# A minibinder against a phospholipase D-like protein

The starting design was a 69-residue minibinder that laid a small sheet and a helix against a phospholipase D-like domain-containing protein from Archangiaceae. All structures and outcomes here are model predictions, and experiments might tell a different story.

Target sequence: MNLTLLNTDETISKLVSLIKNARKQVLLVSPYVTLGREDRIGQAIRAALNNKVSVTLIFRLDDDFQALVRTYSEYLEELTARGLLIRVLPKLHAKLYWSESEVIISSLNLLSSSFLSSIEVGLWSQEPADVALVRKFIGQEIEPHLLSGEDIKKRAATNAGGDTHSTRSAKQTERSRAPVAMQGVCIRCATGIALNPEKPYCWNDFQKWAEYENADYEDRFCHGCGKEFPATMNKPLCRSCYRRVVG

Starting binder: MKEFLEKAVLIKLPSGIYVWYSEIIGILVLAESEEELARKLVRAIRARGEEVTLEEMREYVERKRKEMQ

Modelled complex:
């Protein structure tokens, strides 16, 4: 392989140019994704879509669907309406950015520039053999694990139907009205936000959390009730709220 | 009915969030209510050049929700 080693800023710049230089296809593999309207990466994706380049975003989806909610944004929704293709798989930790002409292997998640203060590394190549090698890796190691719509439905049914905690709630939730009416708090600052265990931070504190990606970092408040609790991204609800929301 | 709608999946998370995914067209939509989902589907589908109405999507969403049972 003939790789160029990149620091954090160089990796971001090369990723933006990889997307902008593509004429046919871009594959963006990242477990964690935030795409904002103001960010160079998000703008590059929109421009590629407007130029009829095939862009596929591949990110992590586990049984609890946490990554899906964390990734989802109004801007991501706009990009999908413009043609962005979304695929998901469980247990993804690889960060691979590929086009027909360039490849980047990196520690960098596909994040908006406002999230980035961490030290990252990138490996860049425009050698056809390296581009082909990474494309082959994606086809052999990533694509077989991509979830179909049926796989996703089955995973959701297993969580909902197999959850023995919720004997009390099965009949009242035909229309999916959670008792807490979509109201929770940010686990760091207690500001009112939608009740969503998969998105337990307000926008501002989520951006700060994403800088470190420590899902076990202890914050201060239960997402459900706002009482003091060592809530984390992985465990945002106190015992009582967990049973009420999940059970 | 278009195939990408019929083969799409609708899921409701424990948090109350709806997840709609069409593997065929690669569209993912999250919404906090059936009405919000219907409005988002209209926007996404029209942006792809397809003609749908809000009433059609409300009926579609209700049908898909009943299939979840």
């Amino acid at each position: 392989m003939n790789l160029t080693l990149l620091n954090t800023d160089e990796t971001i710049s090369k990723l933006v140019s990889l997307i902008k230089n593509a004429r046919k296809q871009v594959l963006l593999v990242s477990p964690y994704v935030t795409l904002g309207r103001e960010d160079r990466i998000g703008q590059a994706i929109r421009a590629a879509l407007n130029n009829k380049v095939s862009v596929t975003l591949i990110f992590r989806l586990d049984d609890d669907f946490q990554a899906l909610v964390r990734t989802y944004s109004e801007y991501l929704e706009e990009l999908t309406a413009r043609g962005l293709l979304i695929r998901v798989l469980p247990k993804l930790h690889a960060k691979l950015y590929w086009s027909e002409s360039e490849v980047i292997i990196s520690s960098l998640n596909l994040l908006s520039s406002s999230f980035l203060s961490s030290i990252e590394v990138g490996l860049w190549s425009q050698e056809p053999a390296d581009v082909a090698l990474v494309r082959k890796f994606i086809g052999q190691e990533i694509e077989p694990h991509l979830l179909s719509g049926e796989d996703i439905k089955k995973r959701a049914a297993t969580n909902a139907g197999g959850d023995t905690h919720s004997t009390r709630s099965a009949k009242q939730t035909e229309r999916s009205r959670a008792p807490v009416a979509m109201q929770g708090v940010c686990i760091r600052c207690a500001t009112g936000i939608a009740l969503n265990p998969e998105k337990p931070y307000c926008w501002n504190d989520f951006q700060k959390w994403a800088e470190y990606e420590n899902a076990d970092y202890e914050d201060r408040f239960c997402h459900g009730c706002g009482k003091e609790f060592p809530a984390t991204m992985n465990k945002p609800l106190c015992r009582s709220c967990y049973r009420r929301v999940v059970g | 009915m278009k195939e990408f709608l019929e083969k799409a999946v609708l899921i409701k998370l424990p948090s109350g969030i709806y997840v709609w995914y069409s593997e065929i067209i690669g569209i993912l939509v999250l919404a906090e209510s059936e009405e919000e989902l219907a409005r988002k589907l209209v926007r996404a589908i029209r942006a792809r050049g397809e003609e749908v109405t809000l009433e059609e999507m409300r009926e579609y969403v209700e049908r898909k929700r009943k299939e979840m049972q």

The binder's third strand paired with a target strand through a backbone hydrogen bond from Gly26 to Ile86. Its Val9, Ile11, Leu13, Leu28 and Leu30 covered a largely hydrophobic surface including the target's Phe65, Leu68, Tyr72 and Ile152. From the binder's second helix, Lys40 formed a salt bridge with the target's Glu77.

Each round below changed the best design so far, called the parent.

## The sheet and its connecting loop

In round 1, E23D was favored by the calculation. This binder residue sat in the loop before the third strand, and Asp, like Glu, packed on the target's Ser148 and hydrogen-bonded to the Gly149 backbone. The shorter side chain may have held the same interaction with less flexibility to give up. The Asp23 design became the parent.

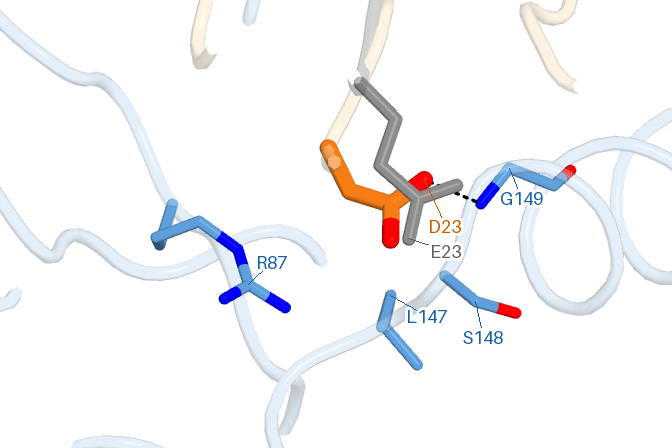
E23D near the target's Ser148 and Gly149, with the old side chain in gray, the new one in orange and target residues in blue. These views use one predicted model apiece and draw its polar contacts as dashes; the text follows the consensus of the predictions, so the two can differ.

Round 2 paired I25N with L28A, and the design underperformed in silico. Both sat on the third strand, where position 25 only grazed the target's Leu85 before and after. Leu28 had packed against the target's Leu68, Tyr72 and Ile86, while Ala reached only Ile86, and the pose shifted. Lost hydrophobic packing was a plausible cause, though the swaps were not tested separately.

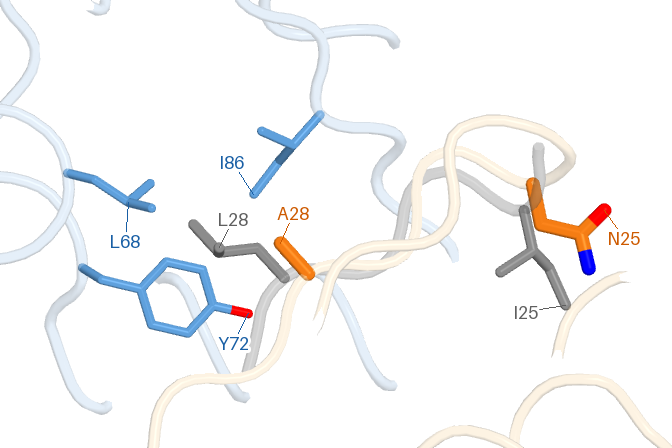
L28A and I25N, with the target's Leu68, Tyr72 and Ile86.

The modelled interface deteriorated with I11V in round 3. On the first strand, Val touched the target's Phe65 and Ala156 just as Ile had. The contacts left the result unexplained, although a smaller side chain might have filled the space less snugly.

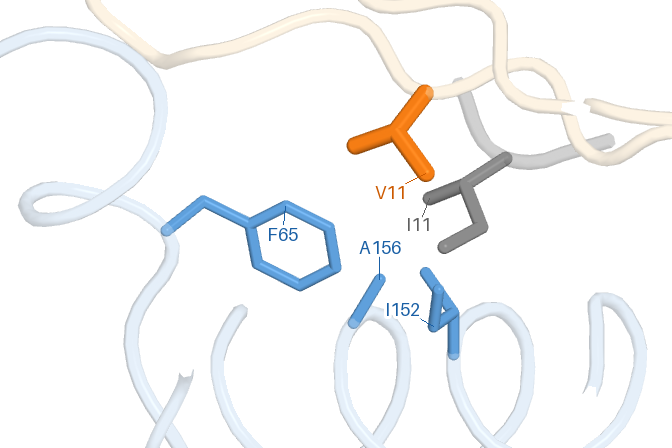
I11V beside the target's Phe65, Ile152 and Ala156.

Round 4 combined S15Q and L28I, a pair the calculation disfavored. In a binder loop, Ser15 had made no steady contact, and Gln only brushed the target's Gln66. Ile28 kept the target's Leu68 and Ile86 but lost both the packing and the backbone hydrogen bond to Tyr72. Branching closer to the backbone may have fitted poorly, but Gln15 could also have contributed.

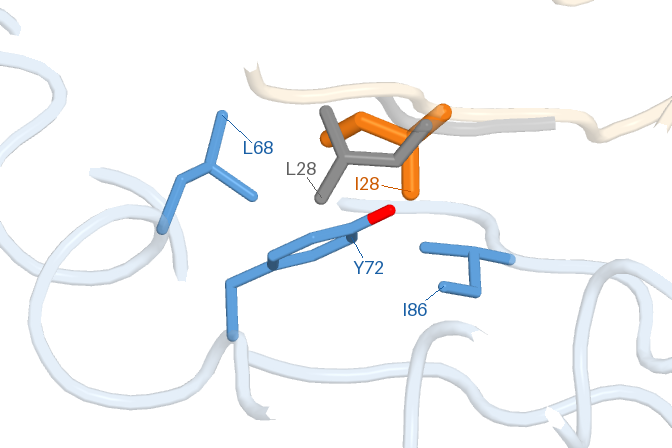
L28I among the target's Leu68, Tyr72 and Ile86.

## The binder's helices

R43K, in round 5, left the computed ranking about level. Arg43 on the second helix had no steady partner, whereas Lys packed on the target's Ala81. The swap kept the positive charge and added a contact of no evident value, so the parent stayed.

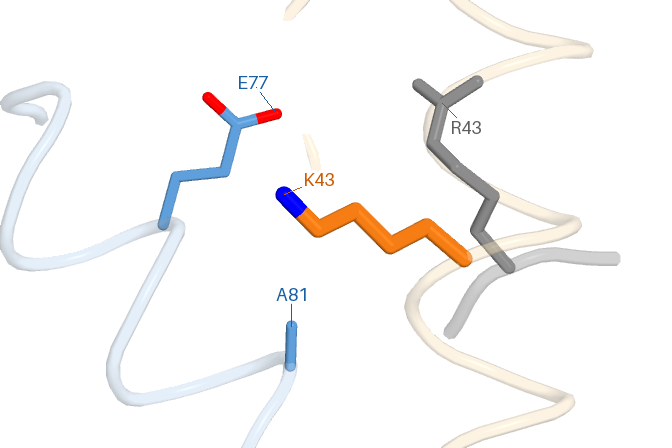
R43K near the target's Glu77 and Ala81.

Round 6 brought F4K, which was expected to enhance affinity. Phe4 on the first helix had made no steady contact. Lys reached a separate patch of the target, packing on Ala210 and Glu211 and hydrogen-bonding to the Ala210 backbone, while the binder's Ile25 gained a backbone bond to Gln207. A long, positive side chain probably suited this acidic patch, even though the binder's Glu3 came close to the like-charged Glu213. Lys4 was carried forward.

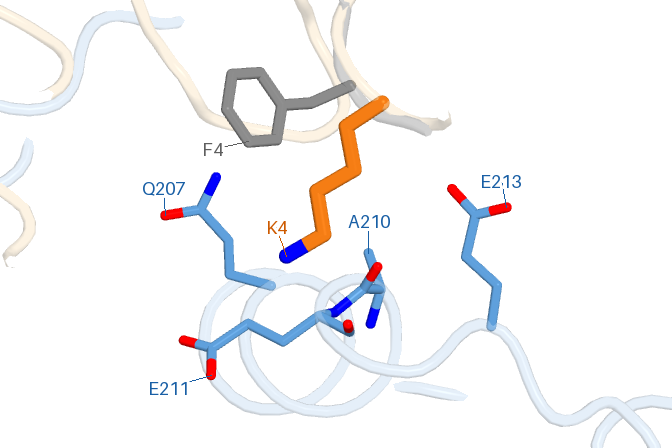
F4K with the target's Gln207, Ala210, Glu211 and Glu213, the old binder overlaid on the new pose.

The calculation disfavored R48M in round 7. From the second helix, Arg48 had hydrogen-bonded to the target backbone at Thr80 and Leu84 and packed on Gly83. Met, which cannot donate such bonds from its side chain, made no steady contact. Lys4 also lost its bond to Ala210, so the cost may not have been purely local.

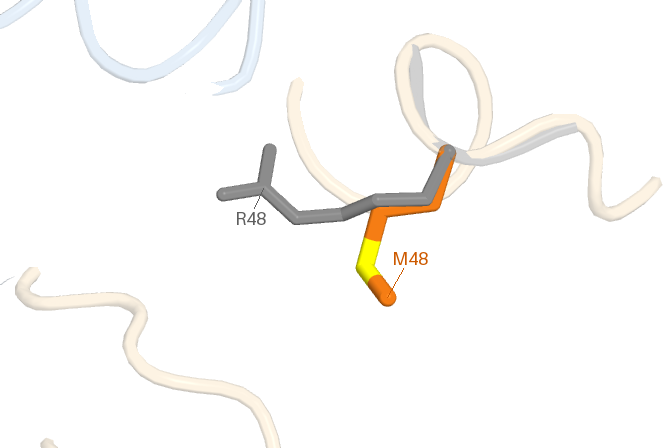
R48M, with the old binder overlaid on the new pose and no target residue near enough to draw.

## The third strand and neighboring patches

With I27Q in round 8, the modelled interface deteriorated sharply. Ile27 on the third strand had hardly touched the target's Thr80, and Gln gained a hydrogen bond to the Leu84 backbone, while Lys4 lost its bond to Ala210. The new contacts did not explain so large a drop. One possibility was that Ile supported the binder's own core, where a polar amide would be unwelcome.

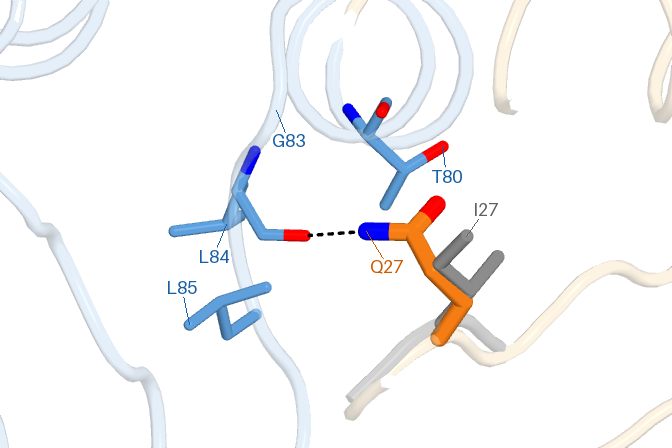
I27Q near the target's Thr80, Gly83, Leu84 and Leu85, the old binder overlaid on the new pose.

Round 9 tried L28F, which underperformed in silico. In this parent, Leu28 packed on the target's Tyr72 and Ile86. Phe kept Ile86 and reached Leu68 and Val88, but gave up Tyr72. Ala and Ile had lost that contact too, suggesting that Leu's shape mattered more than hydrophobic bulk.

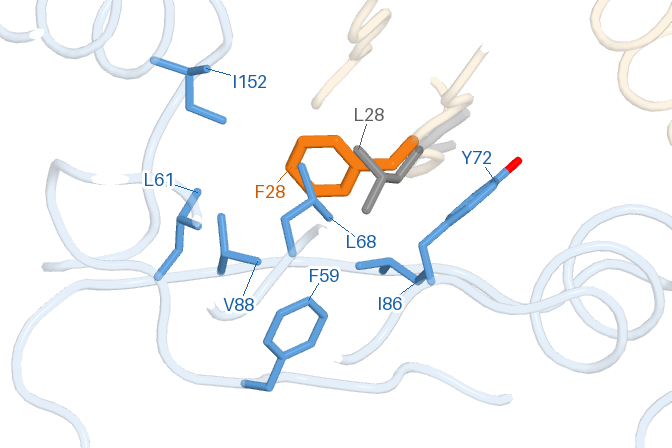
L28F among target residues including Leu68, Tyr72, Ile86 and Val88.

D23Q, in round 10, was expected to reduce affinity. Gln still packed on the target's Ser148 and gained a backbone bond to Arg87, but Asp's bond to Gly149 disappeared, as did Lys4's to Ala210. Taken with round 1, this suggested that the loop preferred a short acidic side chain.

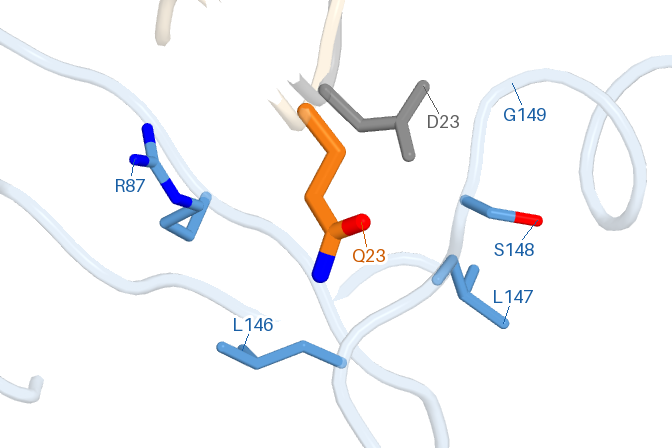
D23Q beside the target's Arg87, Ser148 and Gly149.

Round 11's I24L was disfavored by the calculation. In the same loop, Ile24 had packed on the target's Phe206 and made a backbone hydrogen bond to Gln207. Leu held neither, and the bonds from Lys4 and Ile25 to that patch went too. In this pose, the contacts there seemed to depend on one another.

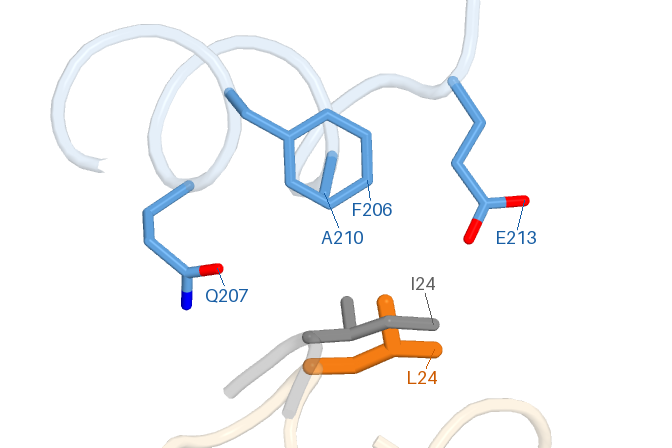
I24L near the target's Phe206, Gln207 and Ala210.

In round 12, K4T underperformed the parent in silico. Thr on the first helix lost Lys's contacts with the target's Ala210 and Glu211. Like Phe before it, Thr lacked a long, charged arm, so the benefit in round 6 probably came from more than removing an aromatic ring.

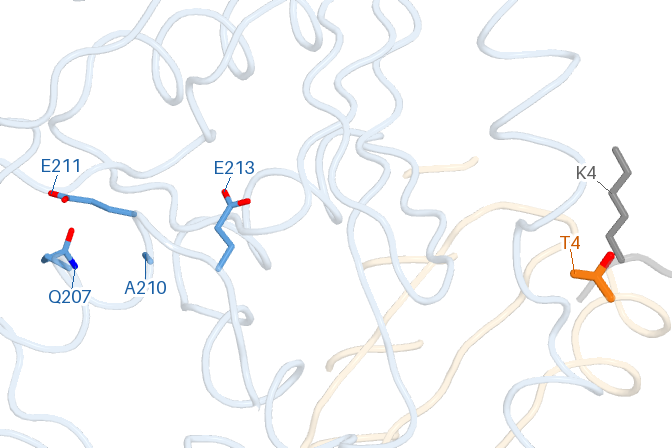
K4T with the target's Gln207, Ala210, Glu211 and Glu213.

## Around the strand pairing

Round 13 made I24G and G26M together, and the modelled interface improved. The pose shifted, and Gly24 in the loop traded Ile's contacts with the target's Phe206 and Gln207 for a backbone bond to Arg87. On the third strand, Met26 kept the backbone pairing with Ile86 and added packing on Leu68, Ile86 and Val88, which Gly had no side chain to supply.

The binder's Ile17 also gained the target's Tyr72, and its Tyr21 bonded to the Leu147 backbone, while Lys4 lost its bond to Ala210. A flexible loop and a better-filled hydrophobic patch may have worked together, but neither swap could be credited alone. Both entered the parent.

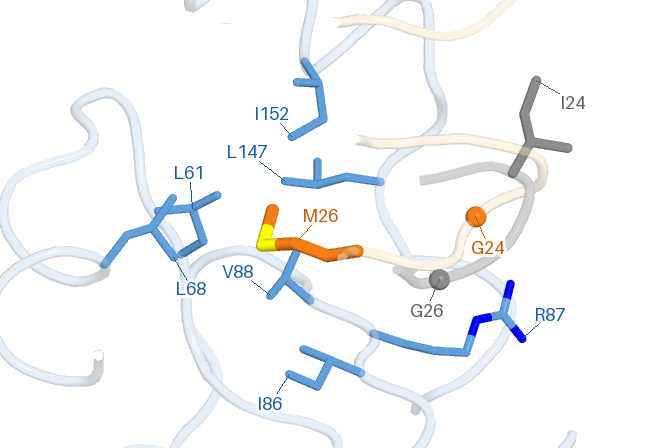
G26M and I24G with target residues including Leu68, Ile86, Arg87 and Val88, the old binder overlaid on the new pose.

G24Y, in round 14, was strongly disfavored by the calculation. Tyr made no steady contact, the backbone bond to the target's Arg87 was lost, and the pose shifted again, taking Ile17 off Tyr72 and Tyr21 off Leu147. With Met26 present, the loop may have needed Gly's small size or backbone freedom.

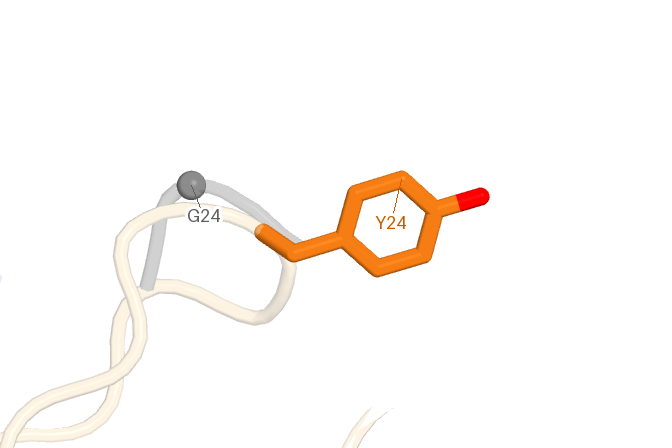
G24Y, with the old binder overlaid on the new pose and no target residue within drawing range.

Round 15 joined L13A to L28E, and the design fell far behind in silico. Leu13 on the first strand had packed on the target's Phe65, while Leu28 by then only skimmed residues such as Leu68, Tyr72 and Leu76. The variant could not be placed with confidence, so its contacts were unknown. Trimming a hydrophobic side chain or putting a charge beside a greasy surface could each have done harm.

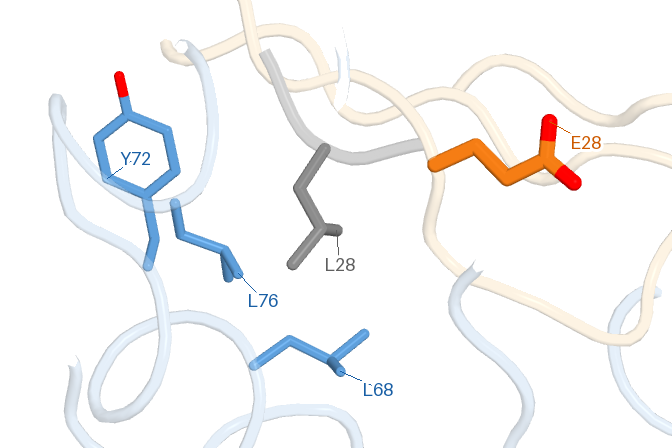
L28E near the target's Leu68, Tyr72 and Leu76, the variant overlaid on the earlier design's pose.

## The flanks of the interface

I11L made no appreciable difference to the calculation in round 16. Leu packed on the target's Phe65 and Ala156 as Ile did, and the parent was kept. Alongside the earlier Val result, this hinted that size mattered more than branching at this first-strand position.

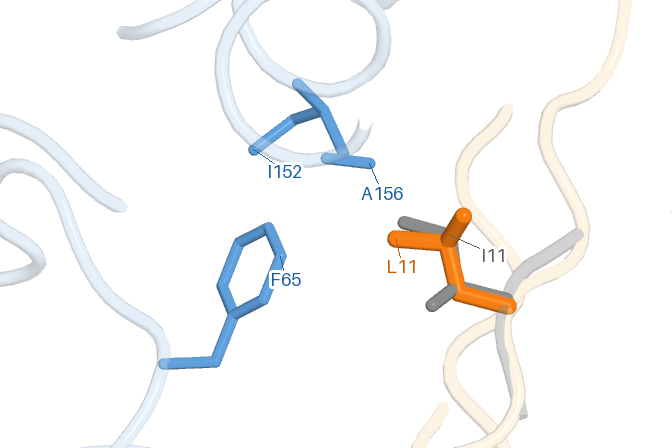
I11L beside the target's Phe65, Ile152 and Ala156.

Round 17's A44F was expected to reduce affinity. Ala44 on the second helix had lain lightly against the target's Thr80 and Ala81. Phe packed on both and on Glu77, but the pose shifted and the binder's Ala47 lost Ala81 and Arg82. The ring may have wedged the helices apart.

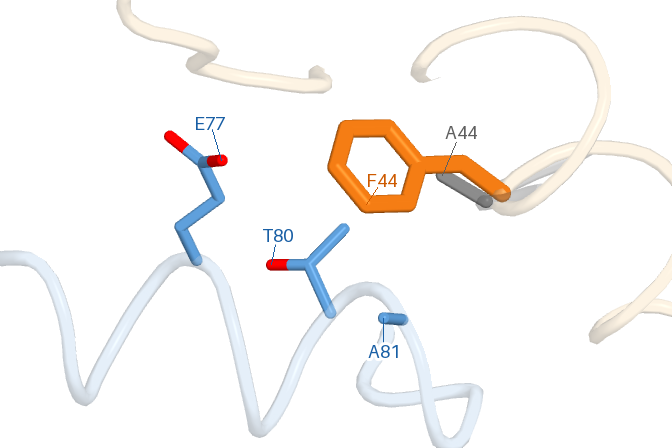
A44F against the target's Glu77, Thr80 and Ala81.

The modelled interface deteriorated markedly with V9F in round 18. On the first strand, Phe touched the target's Gly149 and Lys153 as Val had, yet the binder's Tyr21 lost its packing on Leu147 and its Ile25 came off Arg87. The bulky ring probably crowded the target helix and disturbed the sheet's seating.

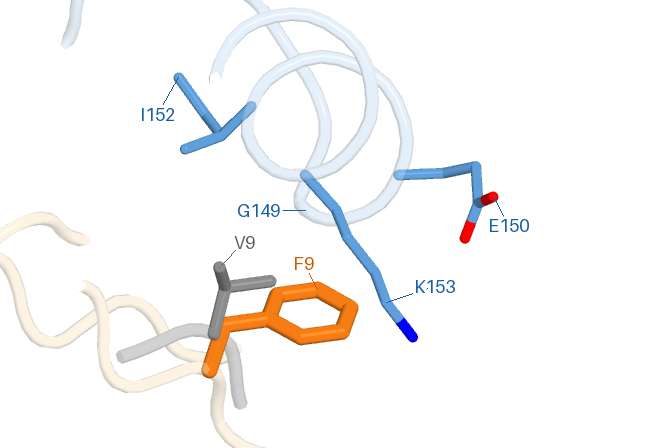
V9F beside the target's Gly149, Glu150, Ile152 and Lys153.

## What this target wants from a binder

The best design came from round 13 and carried F4K, E23D, I24G and G26M. It ranked far above the start in the calculation, with a confidently predicted interface.

Final binder: MKEKLEKAVLIKLPSGIYVWYSDGIMILVLAESEEELARKLVRAIRARGEEVTLEEMREYVERKRKEMQ

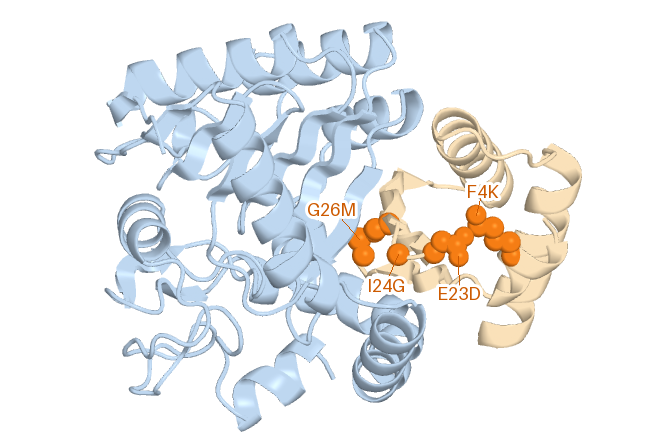
The final complex, with the target in pale blue, the binder in pale orange and side chains changed from the start as orange spheres.

The predictions favored a binder strand paired with the target's Ile86, with Met26 covering Leu68, Ile86 and Val88 and Gly24 bonding to Arg87. Hydrophobic side chains surrounded that center: Ile or Leu at binder position 11 and Leu13 against Phe65, Ile17 and Leu30 against Tyr72, and Val19 against Leu68. The binder's Tyr21 added an aromatic ring and a hydrogen bond at Leu147, and its Lys40 supplied a positive charge for Glu77.

Among the alternatives tried, the calculation preferred Asp23, Ile27, Leu28, Arg48 and Lys4 on the binder, though Lys4's gain belonged to an earlier pose and it had no steady contact in the final one. It favored staying small at positions 9, 24 and 44, avoiding aromatic rings there, and keeping polar side chains out of position 27. Extra contacts often failed to help when existing ones were lost along the way.